# Fitting a nanobody to a RelE/ParE family toxin

The target was a bacterial RelE/ParE family toxin from a type II toxin-antitoxin system, and the binder was a 118-residue nanobody. All structures and binding outcomes here were computed, not measured.

Target: MYRIQLARRAERGLRRIRQGDPTSYQRIAEAIRSLARDPQPAGVVKMAMFDPPAWRLRVGQYRVVYEIHETEVVIVGVNVAPRGEVYR

Starting nanobody: QVQLVESGGGLVQPGGSLRLSCVASGFTIDDYAMNWFRQAPGKEREFVAGVIPLIDYTYYADSVKGRFTVSRDDAKNTVYLQMNSLKPEDTGVYYCKRQSYDPAFNLWGQGTQVTVSS

This is the structural model for those sequences.
């Protein structure tokens, strides 16, 4: 089971979403907690051009961007998914 | 002023219980990861347990799972560590830490002594 860390940008994004869209905030929080058990769930997209590689997961109209380290998952950002970003 | 103050330590027999408190001032605990660490004499500080309130997530070191529970009271801006079934190897100074991925936002409390001895 991985530990979870939130970068400051991710914390700010989550707080903004909690204020403006509390239903999506709860879904995003649940998705983040689930990454501790399975950091590569179905539907996740690897962003291989990053070093270390980043991953993105869609939750409604939002995305969670994160890194997978040996013993932890670092949530780098949480924001509205950019227009045209493909998740299939 | 931003600070963390731990309390609730003491001397307890093996098998006993203690509840530690960490009172935060100058910021809201809801905004940060809040961790407990401990340090025995001559050893490095080691992680014990923590909570990330923003995603309602608690986590524990293997050595304390099932015996220790982290909780919080947002109205009192306080994090708790309930320690049950205490063992002599749990002896040490217990520290509360506000933790961030950005180390500039890390903050330590002063610590509270826990001694488990017959």
């Amino acid at each position: 089971m991985y530990r979870i860390q939130l970068a400051r940008r991710a914390e700010r994004g989550l707080r903004r979403i909690r204020q403006g869209d509390p239903t999506s905030y709860q879904r995003i929080a649940e998705a983040i907690r689930s990454l501790a058990r399975d950091p590569q769930p179905a539907g996740v997209v690897k962003m291989a051009m990053f070093d270390p590689p980043a991953w993105r997961l869609r939750v409604g109209q939002y995305r969670v961007v994160y890194e997978i380290h040996e013993t932890e998952v670092v949530i780098v950002g949480v924001n509205v998914a950019p227009r045209g970003e493909v998740y299939r | 002023q931003v600070q963390l103050v731990e309390s609730g330590g003491g001397l307890v027999q093996p098998g006993g219980s203690l509840r530690l408190s960490c009172v935060a001032s100058g910021f809201t605990i809801d905004d940060y990861a809040m961790n407990w660490f401990r340090q025995a004499p001559g050893k490095e500080r080691e992680f014990v347990a923590g909570v990330i309130p923003l995603i309602d997530y608690t986590y524990y070191a293997d050595s304390v799972k099932g015996r220790f529970t982290v909780s919080r009271d947002d109205a009192k801006n306080t994090v708790y560590l309930q320690m049950n079934s205490l063992k002599p190897e749990d002896t040490g100074v217990y520290y509360c830490k506000r933790q961030s991925y950005d180390p500039a936002f890390n903050l330590w409390g002063q610590g509270t002594q826990v001694t488990v001895s017959s």

Numbering runs sequentially along each chain, with no antibody scheme. Residues belong to the nanobody unless marked as the target's.

The starting design leaned on CDR2. I52, L54, I55 and Y57 covered a largely hydrophobic surface running from target I4 and L6 to the helices carrying target L14, A29 and I32. In CDR1, D30 and D31 formed salt bridges with target R18 and R15, respectively. In CDR3, Y101 lay against target Q5, A7 and V74, and F105 against target R8. Framework F47 met target R3.

Each mutant was built on the incumbent, the best design up to that point, and compared with it.

## 1. L54→I

According to the model, L54→I likely had little effect on binding. Leucine had touched target L6, E11, L14 and R15, with a backbone hydrogen bond to target Y25. Isoleucine, the same size but branched closer to the backbone, kept the last three interactions, which apparently sufficed. The starting design remained the incumbent.

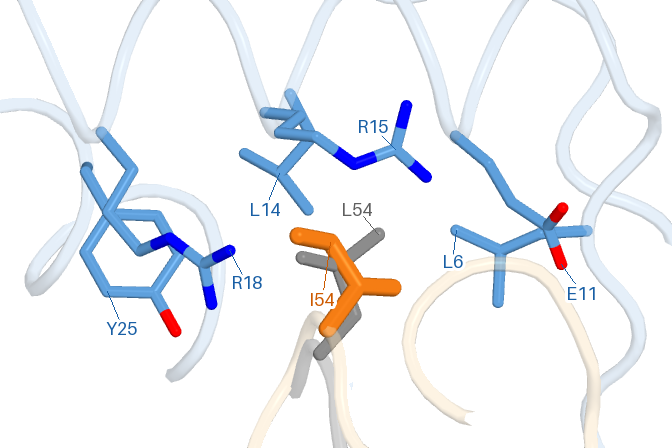
L54→I near target L6, L14 and R15, with the old side chain gray, the new one orange and target residues blue. The close-ups each come from a single predicted structure, whose polar contacts are dashed; the text goes by what most predictions agree on, which may be fewer bonds.

## 2. L54→Y

L54→Y produced much weaker predicted binding. The model could not place the mutant reliably, so there were no new contacts to inspect. A bulky phenol ring plausibly overfilled the space leucine had occupied between target L6 and L14.

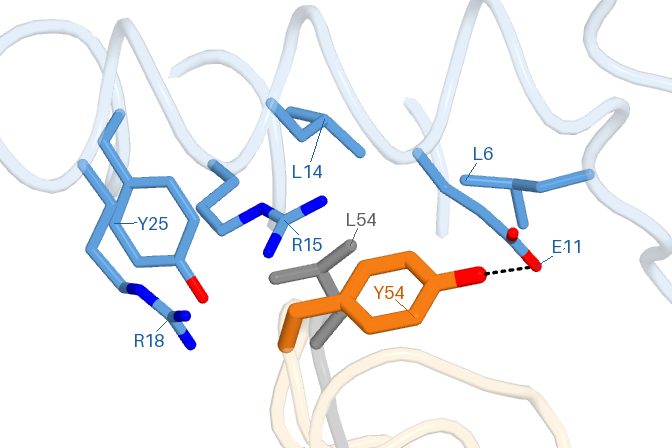
L54→Y beside target L6, L14 and Y25.

## 3. Y57→F and S100→D

With Y57→F and S100→D, predicted affinity was about the same. Phenylalanine retained tyrosine's packing against target I4, R33 and A36. In CDR3, where serine had made no consistent contact, aspartate paired with target R8 but also approached the negative target E11. D30 lost its salt bridge and I52 its contact with target L6, so gains and losses may have cancelled. Neither substitution was kept.

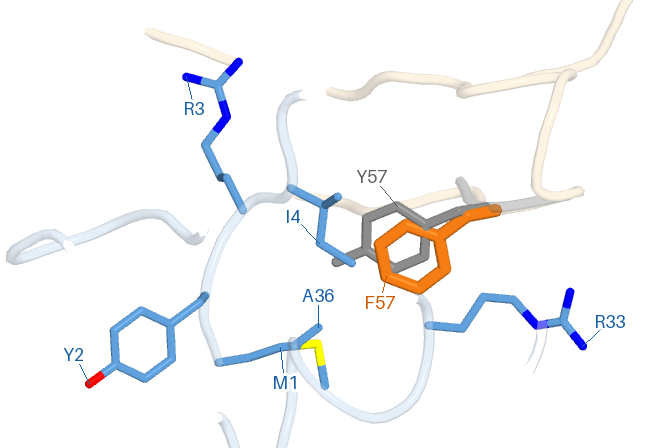
Y57→F alongside target I4, R33 and A36.

## 4. L54→D and Y57→K

Together, L54→D and Y57→K severely undermined the modelled interaction, leaving no dependable pose. Both put charges where uncharged side chains had packed: aspartate by target L6 and L14, and lysine by target I4 and the positive R33. Either could have been responsible.

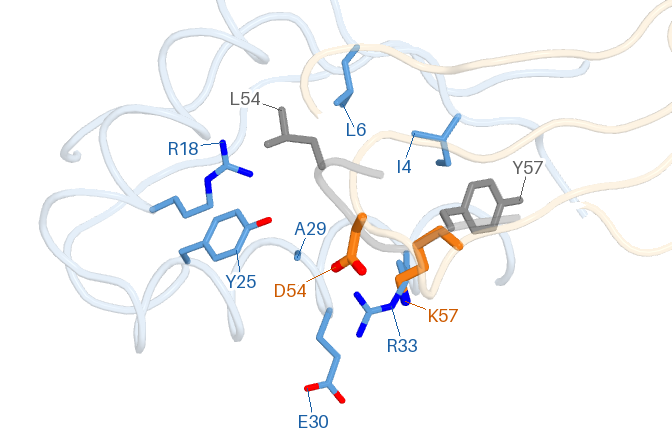
L54→D and Y57→K overlaid on the earlier pose, near target L6, Y25 and R33.

## 5. Y57→W and F105→L

The model suggested that Y57→W with F105→L left binding roughly unchanged. Tryptophan preserved tyrosine's contacts and reached target R3 too, while leucine only brushed target R8, where phenylalanine had packed. Position 57 seemed to have room for a larger ring, but the incumbent stayed.

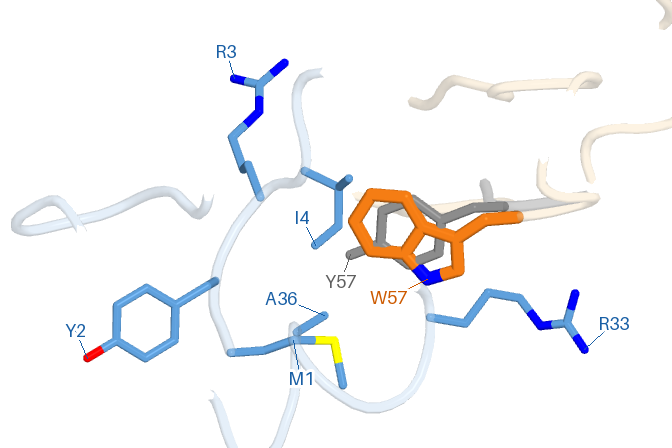
Y57→W with target R3, I4, R33 and A36.

## 6. P53→V and Y57→K

Combining P53→V with Y57→K gave far weaker predicted binding and an uncertain pose. P53 had no stable target contact, though its rigid ring may have shaped CDR2. Lysine again replaced the aromatic ring beside target R33. Its presence in two heavy losses made it a suspect, but it was never tested alone.

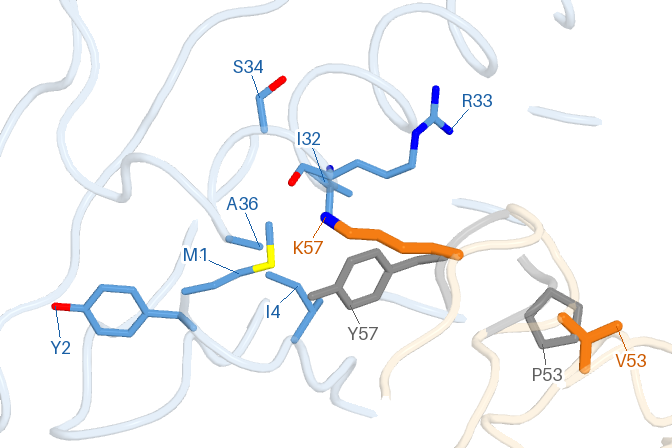
P53→V and Y57→K overlaid on the earlier pose, near target I4, I32 and R33.

## 7. L54→F

Predicted affinity for L54→F was badly compromised, and no convincing pose emerged. Phenylalanine lacks tyrosine's hydroxyl, so polarity alone could not explain mutant 2. The site beside target L6 and L14 seemed to suit a compact, branched side chain better than a flat ring.

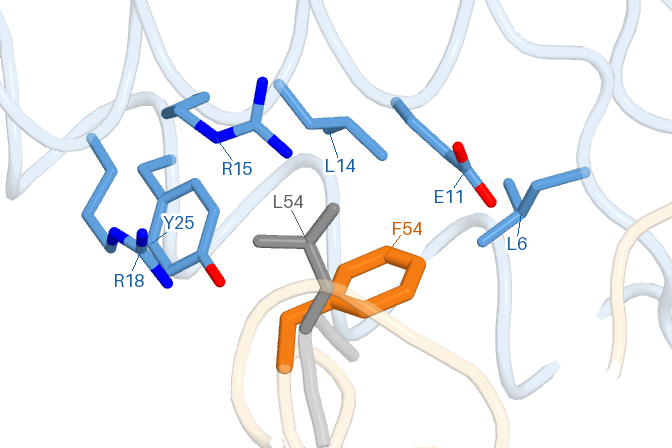
L54→F among target L6, E11, L14 and R15.

## 8. L54→W and S100→Y

With L54→W and S100→Y, the predicted interaction was greatly weakened, and the model found no trustworthy placement. Serine had contributed no regular contact. Tryptophan is larger than either ring already tried at 54, making crowding a reasonable guess, although the tyrosine's role could not be separated.

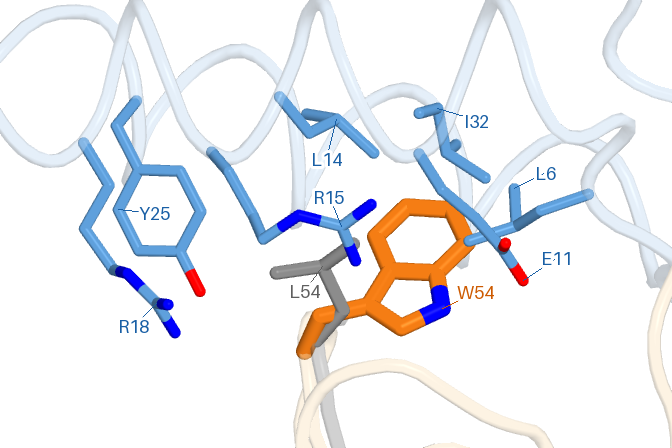
L54→W overlaid on the earlier pose, near target L6, L14 and I32.

## 9. I55→K

By the model's account, I55→K likely diminished binding sharply. Isoleucine had nestled against target A29 and I32 while its backbone hydrogen-bonded to target R33. The mutant had no reliable pose, probably because lysine brought a charge onto a greasy patch next to an arginine.

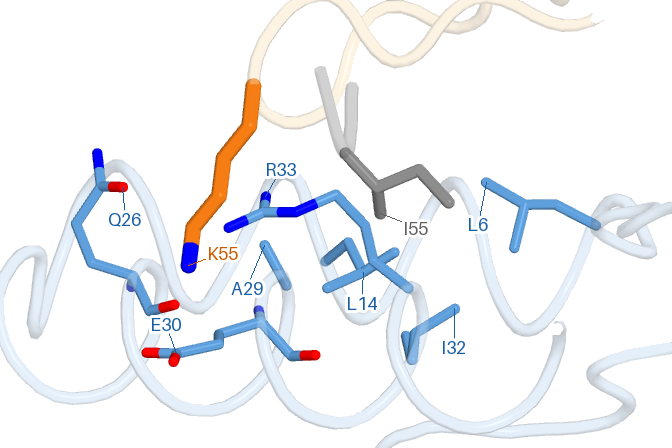
I55→K overlaid on the earlier pose, near target A29, I32 and R33.

## 10. L54→R

The predicted result of L54→R was much weaker binding, with the pose unresolved. Although target E11 offered a possible partner, arginine would have had to fit a long, charged side chain into leucine's hydrophobic site, close to target R15.

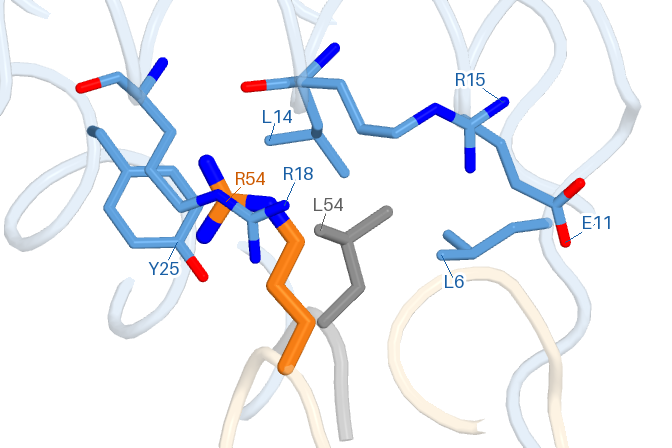
L54→R overlaid on the earlier pose, near target E11, L14 and R15.

## 11. L54→I and A104→G

For L54→I with A104→G, predicted affinity improved. Isoleucine repeated its behavior from mutant 1, holding target L14, R15 and Y25 while releasing target L6 and E11. Neither alanine nor glycine at 104 made steady contact, but nearby D102 now packed against target R8.

Since L54→I alone had been neutral, the gain pointed to glycine or the combination, perhaps because a more flexible CDR3 could settle differently. This mutant became the incumbent.

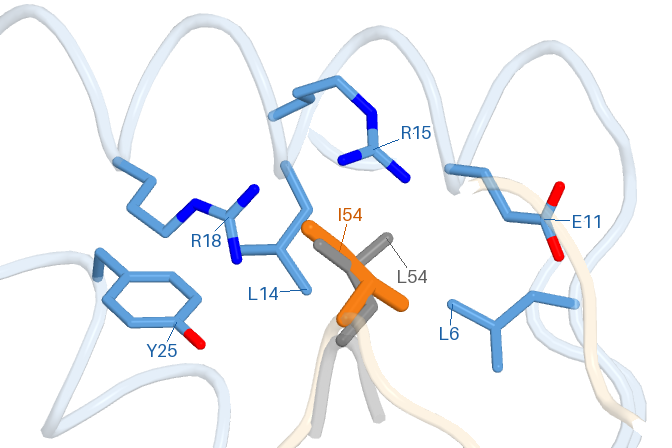
L54→I beside target L14, R15 and Y25.

## 12. P53→T and Q99→E

P53→T and Q99→E together undermined the predicted interaction. In the incumbent, P53 grazed target Y25 and CDR3's Q99 hydrogen-bonded to target Q5. Both contacts vanished, as did one between I55 and target I4. Glutamate lacks glutamine's hydrogen-bond donor, and threonine lacks proline's rigidity, so either might have mattered. Both were dropped.

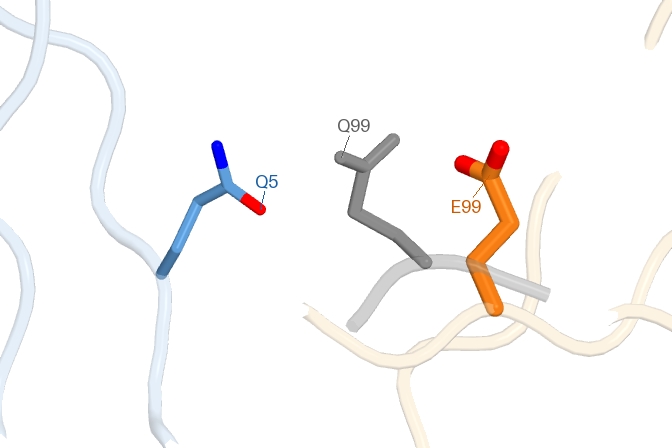
Q99→E opposite target Q5.

## 13. D31→N

The model indicated that D31→N likely made little difference to binding. Neutral asparagine gave up the salt bridge with target R15 and merely skimmed target R8, E11 and R15. That charge pair was apparently dispensable here, and the incumbent stood.

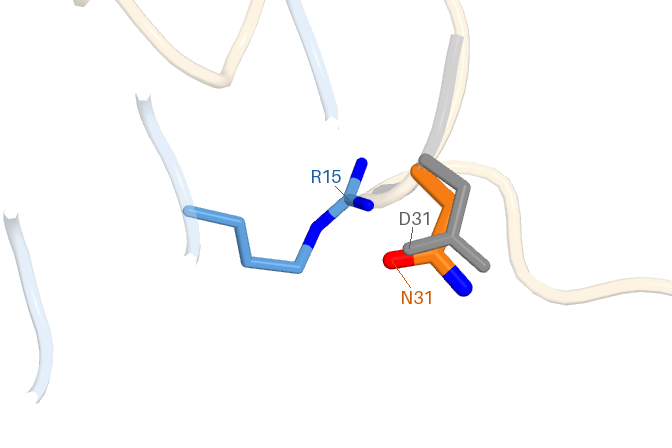
D31→N next to target R15.

## 14. Y59→F

Y59→F yielded tighter predicted binding. At the end of CDR2, tyrosine had made only glancing contact with target R3, whereas phenylalanine packed against target M1, Y2 and R3. Removing the hydroxyl may have let the ring lie closer to the target's N-terminus without burying a polar group. The substitution was carried forward.

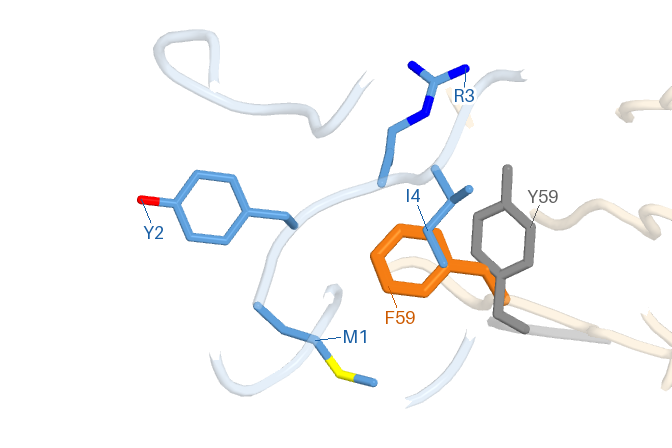
Y59→F by target M1, Y2 and R3.

## 15. Y32→R

Predicted affinity rose with Y32→R. This CDR1 tyrosine had rested on target R8. Arginine instead formed a salt bridge with target E11, which seemingly outweighed its closeness to the positive target R15.

Other contacts shifted too. D31 took over the bridge to target R18 from D30 and lost a backbone hydrogen bond involving target R8. Y101 traded packing on target A7 for a backbone-to-backbone hydrogen bond with target L6. This became the new incumbent.

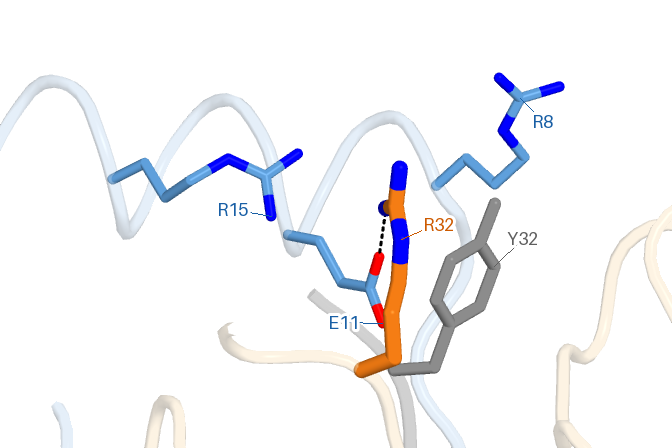
Y32→R among target R8, E11 and R15.

## 16. Y101→F

Y101→F left the modelled interaction essentially undisturbed. Phenylalanine kept the backbone hydrogen bonds with target Q5 and L6 and the packing against target H69 and V74. None of these required the hydroxyl. The incumbent kept its tyrosine.

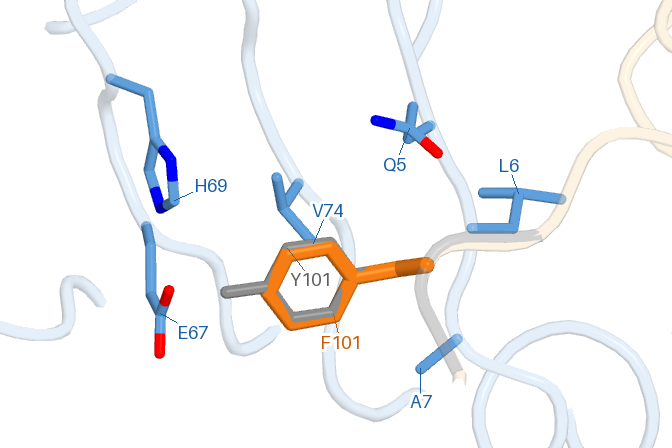
Y101→F with target Q5, L6, H69 and V74.

## 17. P53→I and Y101→F

In the model, P53→I with Y101→F likely reduced binding. Isoleucine lost proline's light touch on target Y25. F101 held onto target Q5 and V74 but lost target L6 and H69. Although I54 gained contact with target R18, D31 lost its bridge there, and I55 and Q99 lost packing on target I4 and Q5, respectively.

Because Y101→F alone had been tolerated, P53→I was the likelier cause, perhaps by reshaping CDR2. The pair was not kept.

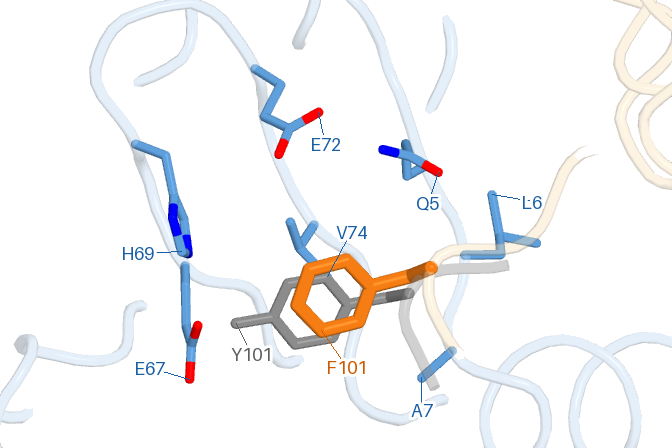
Y101→F near target Q5, L6 and V74.

## The resulting design

The best design overall was mutant 15, carrying Y32→R, L54→I, Y59→F and A104→G. Its predicted binding was far better than that of the starting design, with a confidently modelled interface.

Final nanobody: QVQLVESGGGLVQPGGSLRLSCVASGFTIDDRAMNWFRQAPGKEREFVAGVIPIIDYTFYADSVKGRFTVSRDDAKNTVYLQMNSLKPEDTGVYYCKRQSYDPGFNLWGQGTQVTVSS

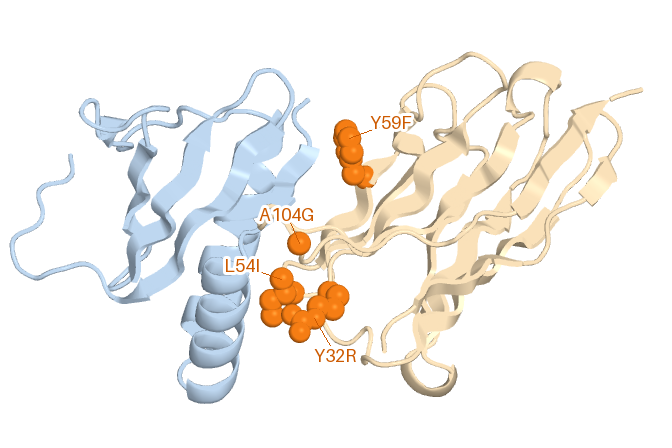
The final complex, with the target pale blue, the nanobody pale orange and side chains that differ from the start as orange spheres.

## What this target wants

The predictions favor a hydrophobic CDR2 at the heart of the interface: leucine or isoleucine at 54 against target L14, and isoleucines at 52 and 55 covering target I4, L6, A29 and I32. They favor an aromatic ring at 57 beside target R33, and phenylalanine at 59 over the target's N-terminus.

Around that core, they favor arginine at 32 for target E11, glutamine at 99 for target Q5, and tyrosine or phenylalanine at 101, with its backbone bonded to the target's first strand. Glycine at 104 accompanied a gain and closer contact between D102 and target R8.

They argue against rings or arginine at 54 and lysine at 55. Aspartate at 54, lysine at 57, glutamate at 99 and replacements for P53 also look best avoided, though each was tested only alongside another substitution.